A phenylalanine ends the chain of the host attachment protein from a Saprospiraceae bacterium, placing an aromatic ring at the edge of a site made of strand, loop and helix. The binder is a 121-residue nanobody, and both chains are numbered sequentially. All structures are computed, and every change in binding is a prediction rather than a measurement.

Target sequence: MEKKAGVWIDKKKAQLVTFSGENVNIKILESGIETFHPKGGTRSKDVFGPVITVKEKTYLEKEKRQHKKFFEEIFTAIKSMDYLVIMGPALMKKELAKFIDNVNGPKPELLDVQSADSMTENQIVAEIKKAFRHF

Starting nanobody: QVQLQESGGGLVQPGGSLRLSCAASGRIPKFSRYSWFRQAPGKEREFVATAGKKPGKGFYADSVQGRFTVSRDNAKNTVYLQMNSLKPEDTAVYYCAIRDILSDDPDETYWGQGTQVTVSS

Structure prediction before any mutation:
């Protein structure tokens, strides 16, 4: 039986739904992506000086590594699957799709990428099941 | 912008075979999903198959699994549906569809005109 996975993803987490026969398994991966917030004490000069510029560049480089690490963790969890659908409310679903498209070697066939706004966890599982029944 | 031309429908006896073709032209999206749907009289349109990018890969509705084979020729922008062991319940208008799976617009699915498949004695 061919193996199916669905991923609901936003900037904070990915919910991985896998089908094993009749069983539905859910795994949640936190992105670990940090929001940059420079700490200004009392004045903007202190916030926007050369130290802040260096700190901002370091944060942006860290954020890029965090995105890549997040996508690599997702791929590791699903790379043995035969088919994949991706969902999410914003741009992360498209970024993950492009990441997977660029992976060399064995990978699941990406069948669809769908918009899916904020929903309960039960609704996310149901939407992924529906995607595999109703393309 | 994208146009689909279906062919290959017809009348066939139960147990027979047909091969449908769908040629896509125009501006074909890089992340294209090619699919087959069908609609029988008085019923809602239902999913039949989605072609995978790798040769021999396809995803199928349960009702056609093991009898139908979908394939795609990327050089010709054409998708095929080989239908074997046809049954009367396979009688329907068959539609080809192409979608840019990275599009946010759900109305950006392009449909062919449909081709009639009739399975009858």
């Amino acid at each position: 039986m061919e193996k199916k996975a669905g991923v609901w993803i936003d900037k904070k987490k990915a919910q991985l739904v896998t089908f094993s026969g009749e069983n539905v398994n859910i795994k949640i991966l936190e992105s670990g992506i940090e929001t940059f917030h420079p700490k200004g004490g009392t004045r903007s000069k202190d916030v926007f000086g050369p130290v802040i510029t260096v700190k901002e560049k370091t944060y942006l480089e860290k954020e890029k590594r965090q995105h890549k690490k997040f996508f690599e963790e997702i791929f590791t969890a699903i790379k043995s699957m035969d088919y994949l659908v991706i969902m999410g409310p914003a741009l992360m679903k498209k970024e993950l799709a492009k990441f997977i498209d660029n992976v060399n070697g064995p990978k699941p066939e990406l069948l669809d990428v769908q918009s899916a706004d904020s929903m309960t966890e039960n609704q996310i599982v149901a939407e992924i099941k529906k995607a595999f029944r109703h393309f | 912008q994208v146009q689909l031309q279906e062919s290959g429908g017809g009348l066939v006896q139960p147990g027979g075979s047909l091969r449908l073709s769908c040629a896509a032209s125009g501006r074909i999206p890089k992340f294209s999903r090619y699919s087959w749907f069908r609609q029988a009289p008085g019923k809602e349109r239902e999913f039949v198959a989605t072609a995978g990018k790798k040769p021999g890969k396809g995803f199928y509705a349960d009702s056609v699994q093991g009898r139908f084979t979908v394939s795609r020729d990327n050089a010709k922008n054409t998708v095929y549906l080989q239908m074997n062991s046809l049954k009367p319940e396979d009688t329907a208008v068959y539609y080809c569809a192409i979608r840019d799976i990275l599009s946010d617009d759900p109305d950006e699915t392009y449909w062919g005109q449909g081709t009639q498949v009739t399975v009858s004695s």

At the start, the nanobody's Phe37, Phe47 and Phe59 gather around that terminal residue, Phe135. Its Arg33 and Arg99 form salt bridges with target Asp112, while CDR2 lies along target Tyr83 and Glu109. Substitutions are always in the nanobody, and each design is built on and compared with the incumbent, the best design so far.

## Design 1: positions 54, 57 and 104

Changing Lys54 to Arg, Lys57 to Ile and Asp104 to Asn makes predicted binding weaker. Position 54 loses its contacts with target Glu109 and only packs on Lys107, although Ile57 still rests against Glu109. Neutral Asn104 reduces a salt bridge with target Lys94 to a hydrogen bond. Either loss could contribute.

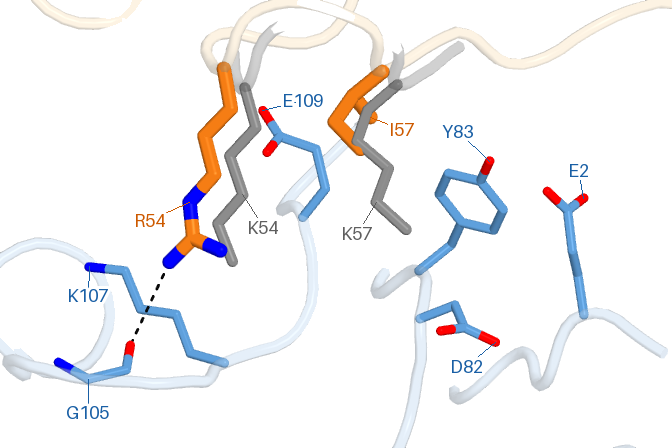
Lys54 to Arg and Lys57 to Ile near target Lys107 and Glu109, with old side chains gray, new ones orange and target residues blue. Here and below, any dashes link polar atoms that lie close in one sampled model; only those that persist from model to model count as bonds in the text.

## Design 2: position 58

With Gly58 to Gln in CDR2, the nanobody is expected to be a much weaker binder. The glycine's backbone hydrogen-bonds to target Tyr83, whereas the variant cannot be placed reliably on the target. A side chain may crowd this spot or disfavor a backbone shape that glycine allows.

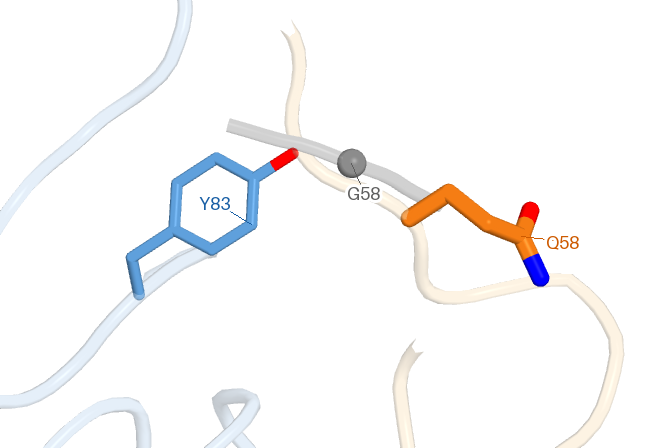
Gly58 to Gln, with target Tyr83.

## Design 3: positions 57 and 101

Lys57 to Tyr with Ile101 to Leu gives weaker predicted binding. Tyr57 gives up the packing on target Glu109. In CDR3, Ile101 sits against target Leu110, Asp112 and Val113, but the leucine only grazes that stretch, and neighboring Leu102 loses Val113. The two effects cannot be separated here.

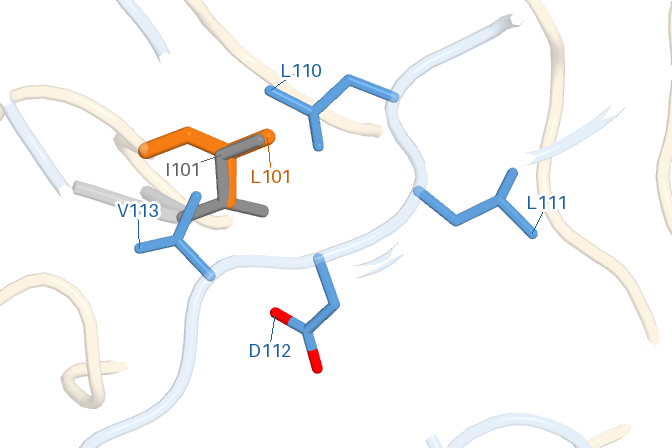
Ile101 to Leu beside target Leu110 to Val113.

## Design 4: positions 31 and 102

Predicted binding is essentially unchanged by Phe31 to Ser and Leu102 to Ser. Both small side chains largely let go of the target helix carrying Lys94, Lys98 and Asp101. The nanobody shifts, and its Arg33 exchanges target Asp112 for Leu111 and the backbone of Ala131 and Phe132, which may compensate.

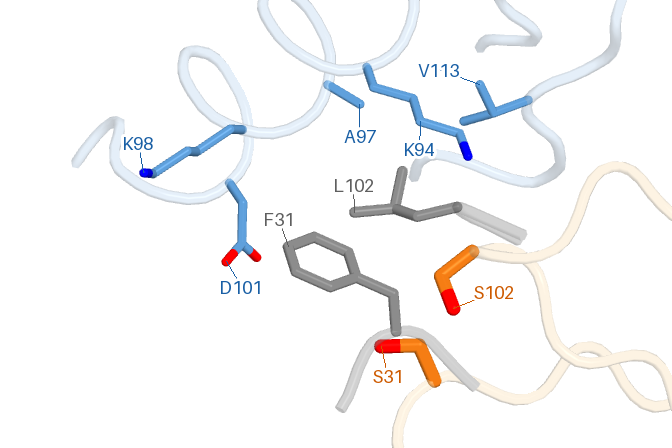
Phe31 to Ser and Leu102 to Ser, with target Lys94, Lys98 and Asp101.

## Design 5: position 99

Arg99 to Lys in CDR3 leaves predicted binding about the same. Lysine keeps the salt bridge to target Asp112, suggesting that either positive side chain can serve.

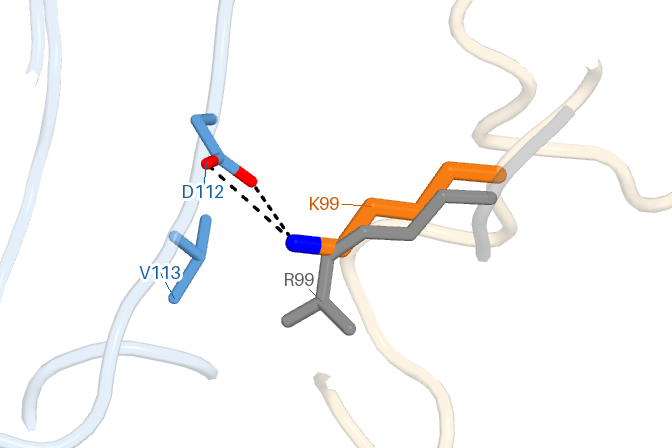
Arg99 to Lys, with target Asp112 and Val113.

## Design 6: positions 101 and 107

Ile101 to Leu, paired with Asp107 to Gly, is expected to give a stronger binder, and this becomes the incumbent. Leu101 packs on target Leu110 and Asp112, but both it and Leu102 lose Val113. Position 107 makes no lasting contact before or after. The contacts do not explain the gain; removing a negative charge or freeing the CDR3 backbone might help.

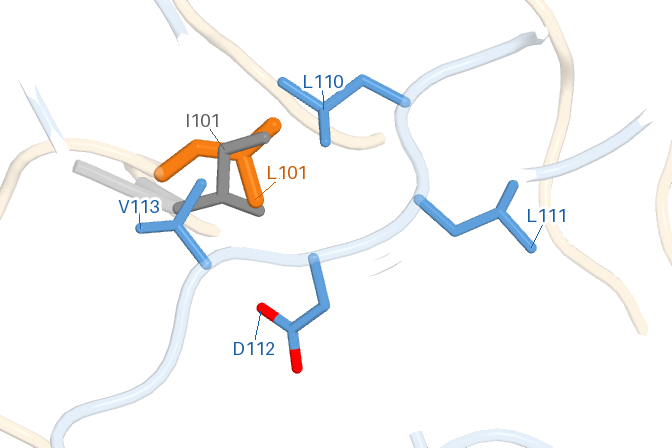
Ile101 to Leu, with target Leu110, Leu111, Asp112 and Val113.

## Design 7: positions 31, 53 and 57

Predicted binding is weaker with Phe31 to Tyr, Lys53 to Gly and Lys57 to Tyr. Both tyrosines keep their predecessors' packing, but Gly53 cannot form the salt bridge to target Asp101. The nanobody's Arg33 takes up that partner and abandons Asp112, while its Lys54 loses a backbone hydrogen bond to Glu109. This rearrangement plausibly accounts for the cost.

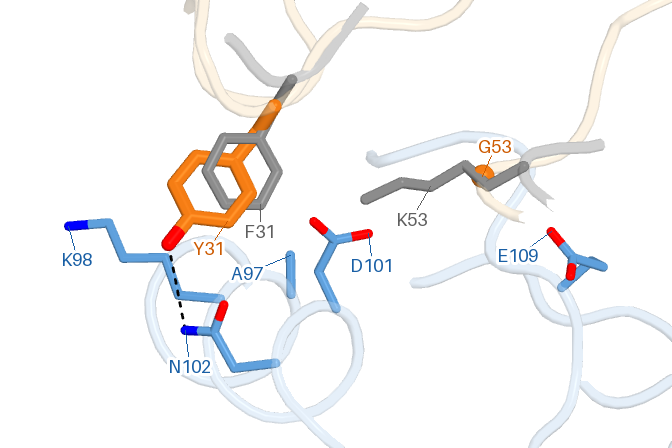
Phe31 to Tyr and Lys53 to Gly, with target Lys98, Asp101 and Glu109.

## Design 8: positions 57 and 99

Lys57 to Leu together with Arg99 to Leu makes predicted binding much weaker, and no dependable binding orientation emerges. Two positive charges disappear, one beside target Glu109 and one paired with Asp112. Leucine cannot form a salt bridge, which may matter, though neither substitution is tested alone.

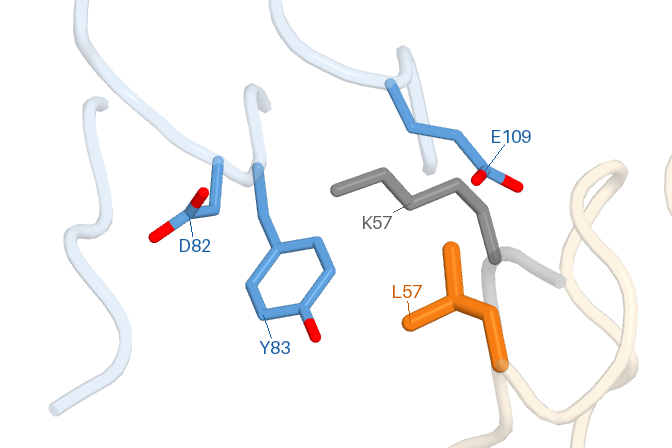
Lys57 to Leu near target Asp82, Tyr83 and Glu109.

## Design 9: position 58

The Gly58 to Ile variant is expected to be a much weaker binder. Its backbone hydrogen bond to target Tyr83 survives, but the nanobody's Lys54 loses its bond to Glu109 and Leu101 comes off Leu110. As with glutamine, a side chain here seems to disturb how the nanobody sits.

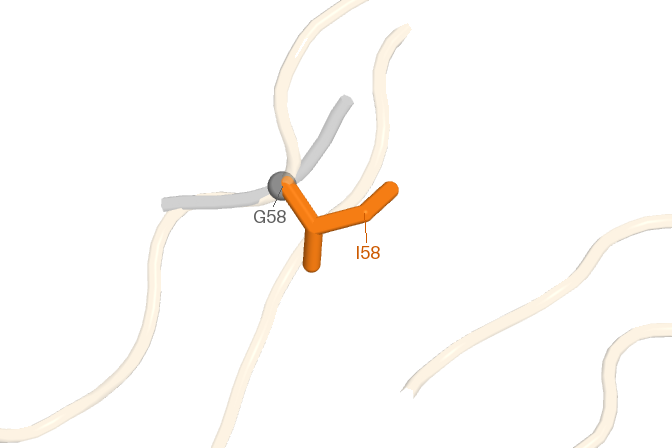
Gly58 to Ile, with no target residue near enough to draw.

## Design 10: positions 58 and 59

Combining Gly58 to Gln with Phe59 to Arg yields weaker predicted binding. Gln58 only brushes target Tyr83. Arg59 keeps much of the ring's packing and adds a salt bridge to target Glu2 and hydrogen bonds to the backbone of Phe132 and Phe135. These may partly offset the missing glycine, but the nanobody's Phe37, Lys54 and Leu102 each lose a contact.

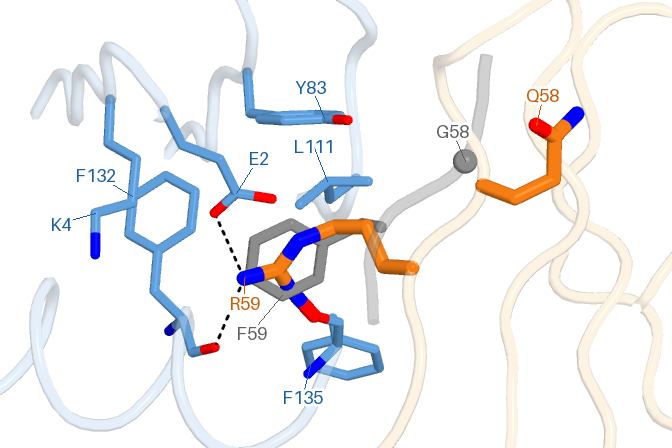
Gly58 to Gln and Phe59 to Arg among target Glu2, Tyr83, Leu111 and Phe135.

## Design 11: position 31

Phe31 to Leu in CDR1 makes predicted binding stronger and is carried forward. The ring packs on target Lys98 and Asp101, whereas leucine packs on Ala97 and Asp101. A smaller hydrophobic side chain probably fits better against the shallow helix surface at the alanine.

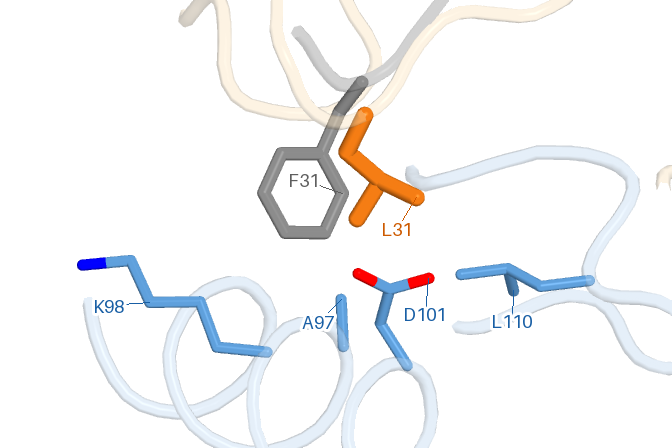
Phe31 to Leu, with target Ala97, Lys98, Asp101 and Leu110.

## Design 12: positions 52 and 57

With Gly52 to Leu and Lys57 to Phe, a weaker binder is expected. Leu52 adds packing on target Tyr83 and Glu109, where glycine hardly reaches. However, Lys57 in the incumbent forms a salt bridge with target Asp82, which phenylalanine cannot replace. Framework Phe37 and Phe47 also leave target Phe135, and Lys53 loses its bridge to target Asp101.

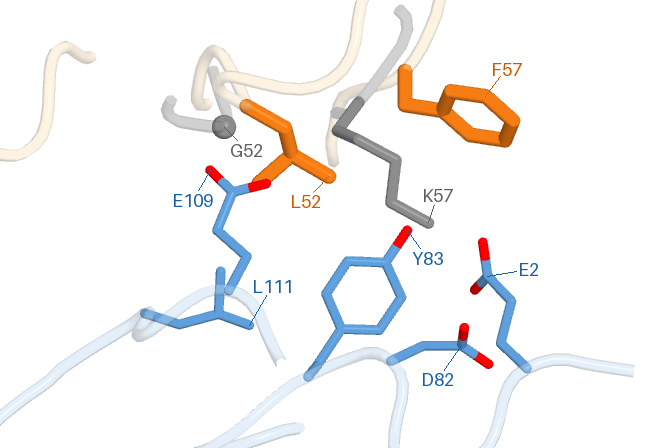
Gly52 to Leu and Lys57 to Phe near target Asp82, Tyr83 and Glu109.

## Design 13: positions 31, 57 and 58

Predicted binding is much weaker after Leu31 to Arg, Lys57 to Thr and Gly58 to Arg. Arg31 gains a salt bridge to target Asp101 but leaves Ala97, and Thr57 trades the Asp82 bridge for a hydrogen bond to Glu109. Arg58 loses hold of target Tyr83. Earlier results make the missing glycine a likely contributor.

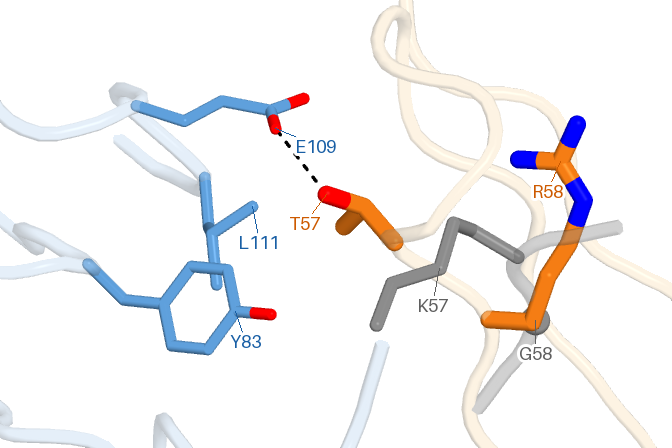
Lys57 to Thr and Gly58 to Arg near target Tyr83, Glu109 and Leu111, with the old binder laid onto the new pose.

## Design 14: positions 30, 52 and 108

Lys30 to Arg, Gly52 to Leu and Glu108 to Tyr together give stronger predicted binding, and all three enter the incumbent. Arg30 turns a glancing contact with target Asp101 into a salt bridge, while Lys53 releases that partner. Leu52 again packs on target Tyr83 and Glu109, this time with Lys57 retained and bridging to target Glu2. Tyr108 just reaches target Phe135, replacing a glutamate with no stable contact. No single substitution can be credited.

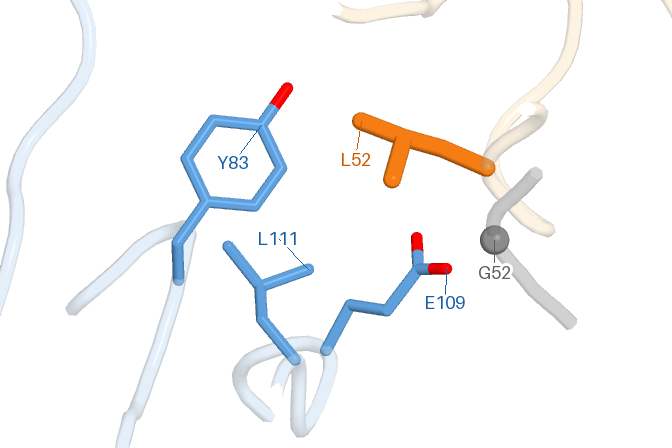
Gly52 to Leu, with target Tyr83, Glu109 and Leu111.

## Design 15: position 101

Leu101 to Pro is expected to produce a much weaker binder. The contact moves from target Leu110 and Leu111 to Asp112 and Val113, and the nanobody's Leu31 comes off Ala97. Proline's short ring probably covers the leucines poorly, and its rigid backbone may distort CDR3.

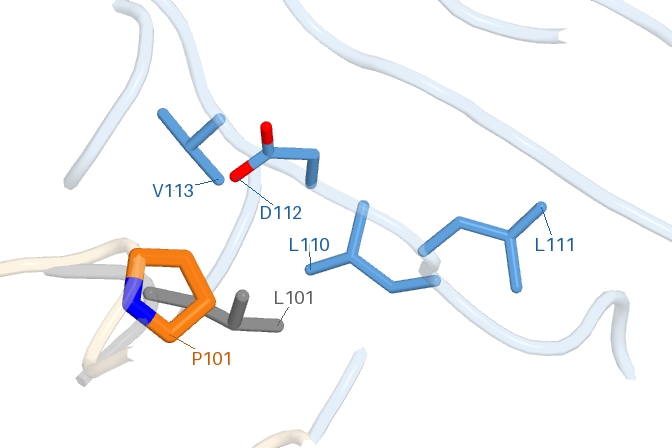
Leu101 to Pro along target Leu110 to Val113.

## Design 16: positions 59 and 102

Phe59 to Gln with Leu102 to Met has little effect on predicted binding. Methionine reproduces leucine's contacts with target Lys94 and Lys98. Gln59 leaves target Tyr83 and Leu111 for His134 and the backbone of Arg133, while staying on Phe135. The nanobody's Leu52 gains target Leu111 and Phe135, perhaps offsetting contacts lost by Arg33 and Phe47.

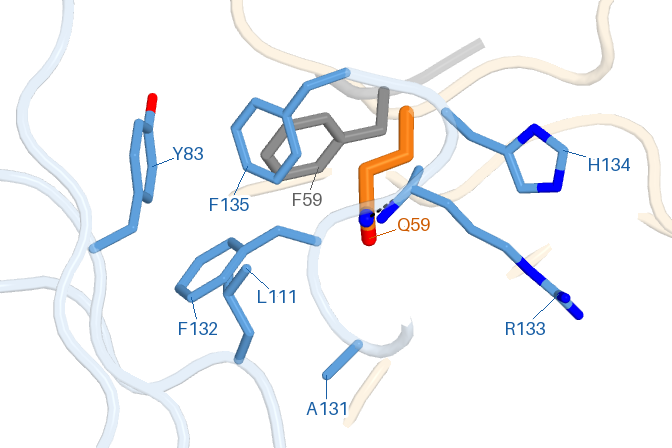
Phe59 to Gln, with target Tyr83, Leu111 and Arg133 to Phe135.

## Design 17: positions 33 and 108

Changing Arg33 to Lys and Tyr108 to Asp leaves predicted binding much weaker. Lys33 still packs on target Phe135 but loses both the Asp112 salt bridge and a hydrogen bond to the Leu111 backbone. Arginine's broad, forked tip may be better at reaching both. Asp108 also drops the light contact with Phe135 and restores a negative charge, so the cause may be shared.

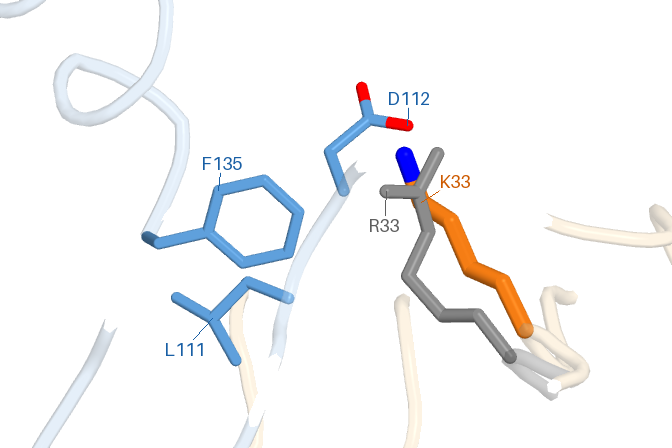
Arg33 to Lys, with target Leu111, Asp112 and Phe135.

## Design 18: positions 50 and 102

A much weaker binder is expected from Thr50 to Trp with Leu102 to Ile. Threonine lightly touches target Phe135, but tryptophan finds no settled contact, and the nanobody's Arg33 and Phe47 both lose that ring, possibly through crowding. Ile102 keeps the packing on target Lys94 and Lys98 but loses the backbone hydrogen bond to Lys94.

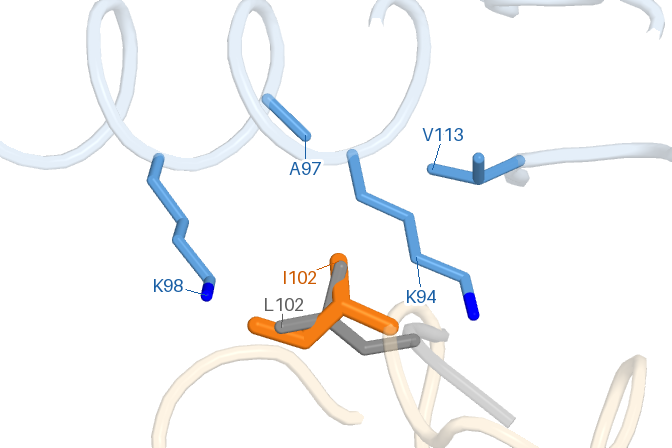
Leu102 to Ile near target Lys94, Ala97, Lys98 and Val113.

## The overall best design

Design 14 is the best, with a confidently modelled interface and much stronger predicted binding than the start. It carries Lys30 to Arg, Phe31 to Leu, Gly52 to Leu, Ile101 to Leu, Asp107 to Gly and Glu108 to Tyr.

Final nanobody: QVQLQESGGGLVQPGGSLRLSCAASGRIPRLSRYSWFRQAPGKEREFVATALKKPGKGFYADSVQGRFTVSRDNAKNTVYLQMNSLKPEDTAVYYCAIRDLLSDDPGYTYWGQGTQVTVSS

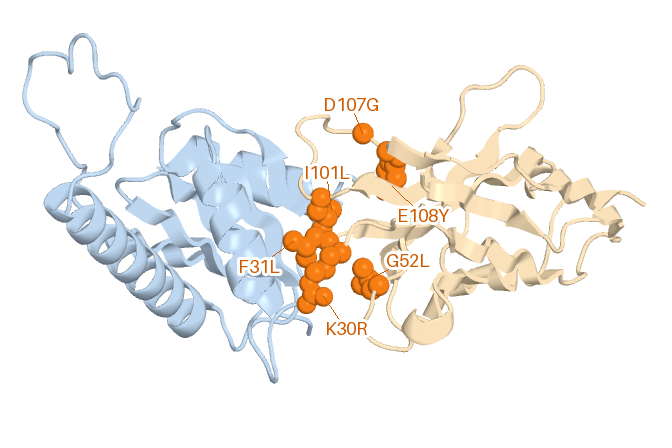
The final complex, with the target pale blue, the nanobody pale orange and substituted side chains as orange spheres.

## What the target wants

The predictions favor positive side chains facing the target's acidic residues: Arg30 at Asp101, Arg33 and either arginine or lysine at position 99 at Asp112, and Lys54 and Lys57 at Asp82 and Glu2. The nanobody's Asp104 supplies the opposite charge for target Lys94.

Between these charges, leucines suit the modelled surface: Leu31 on target Ala97, Leu52 on Tyr83 and Glu109, and Leu101 on Leu110 and Leu111. The nanobody's Phe47 and Phe59 pack on target Phe135, although positions 59 and 102 tolerate some change.

The clearest things to avoid are a side chain at position 58 and proline at 101. Predicted binding is also weaker in every design that replaces Lys57, and in those carrying Lys33, Leu99 or Trp50, though each of these comes with other substitutions.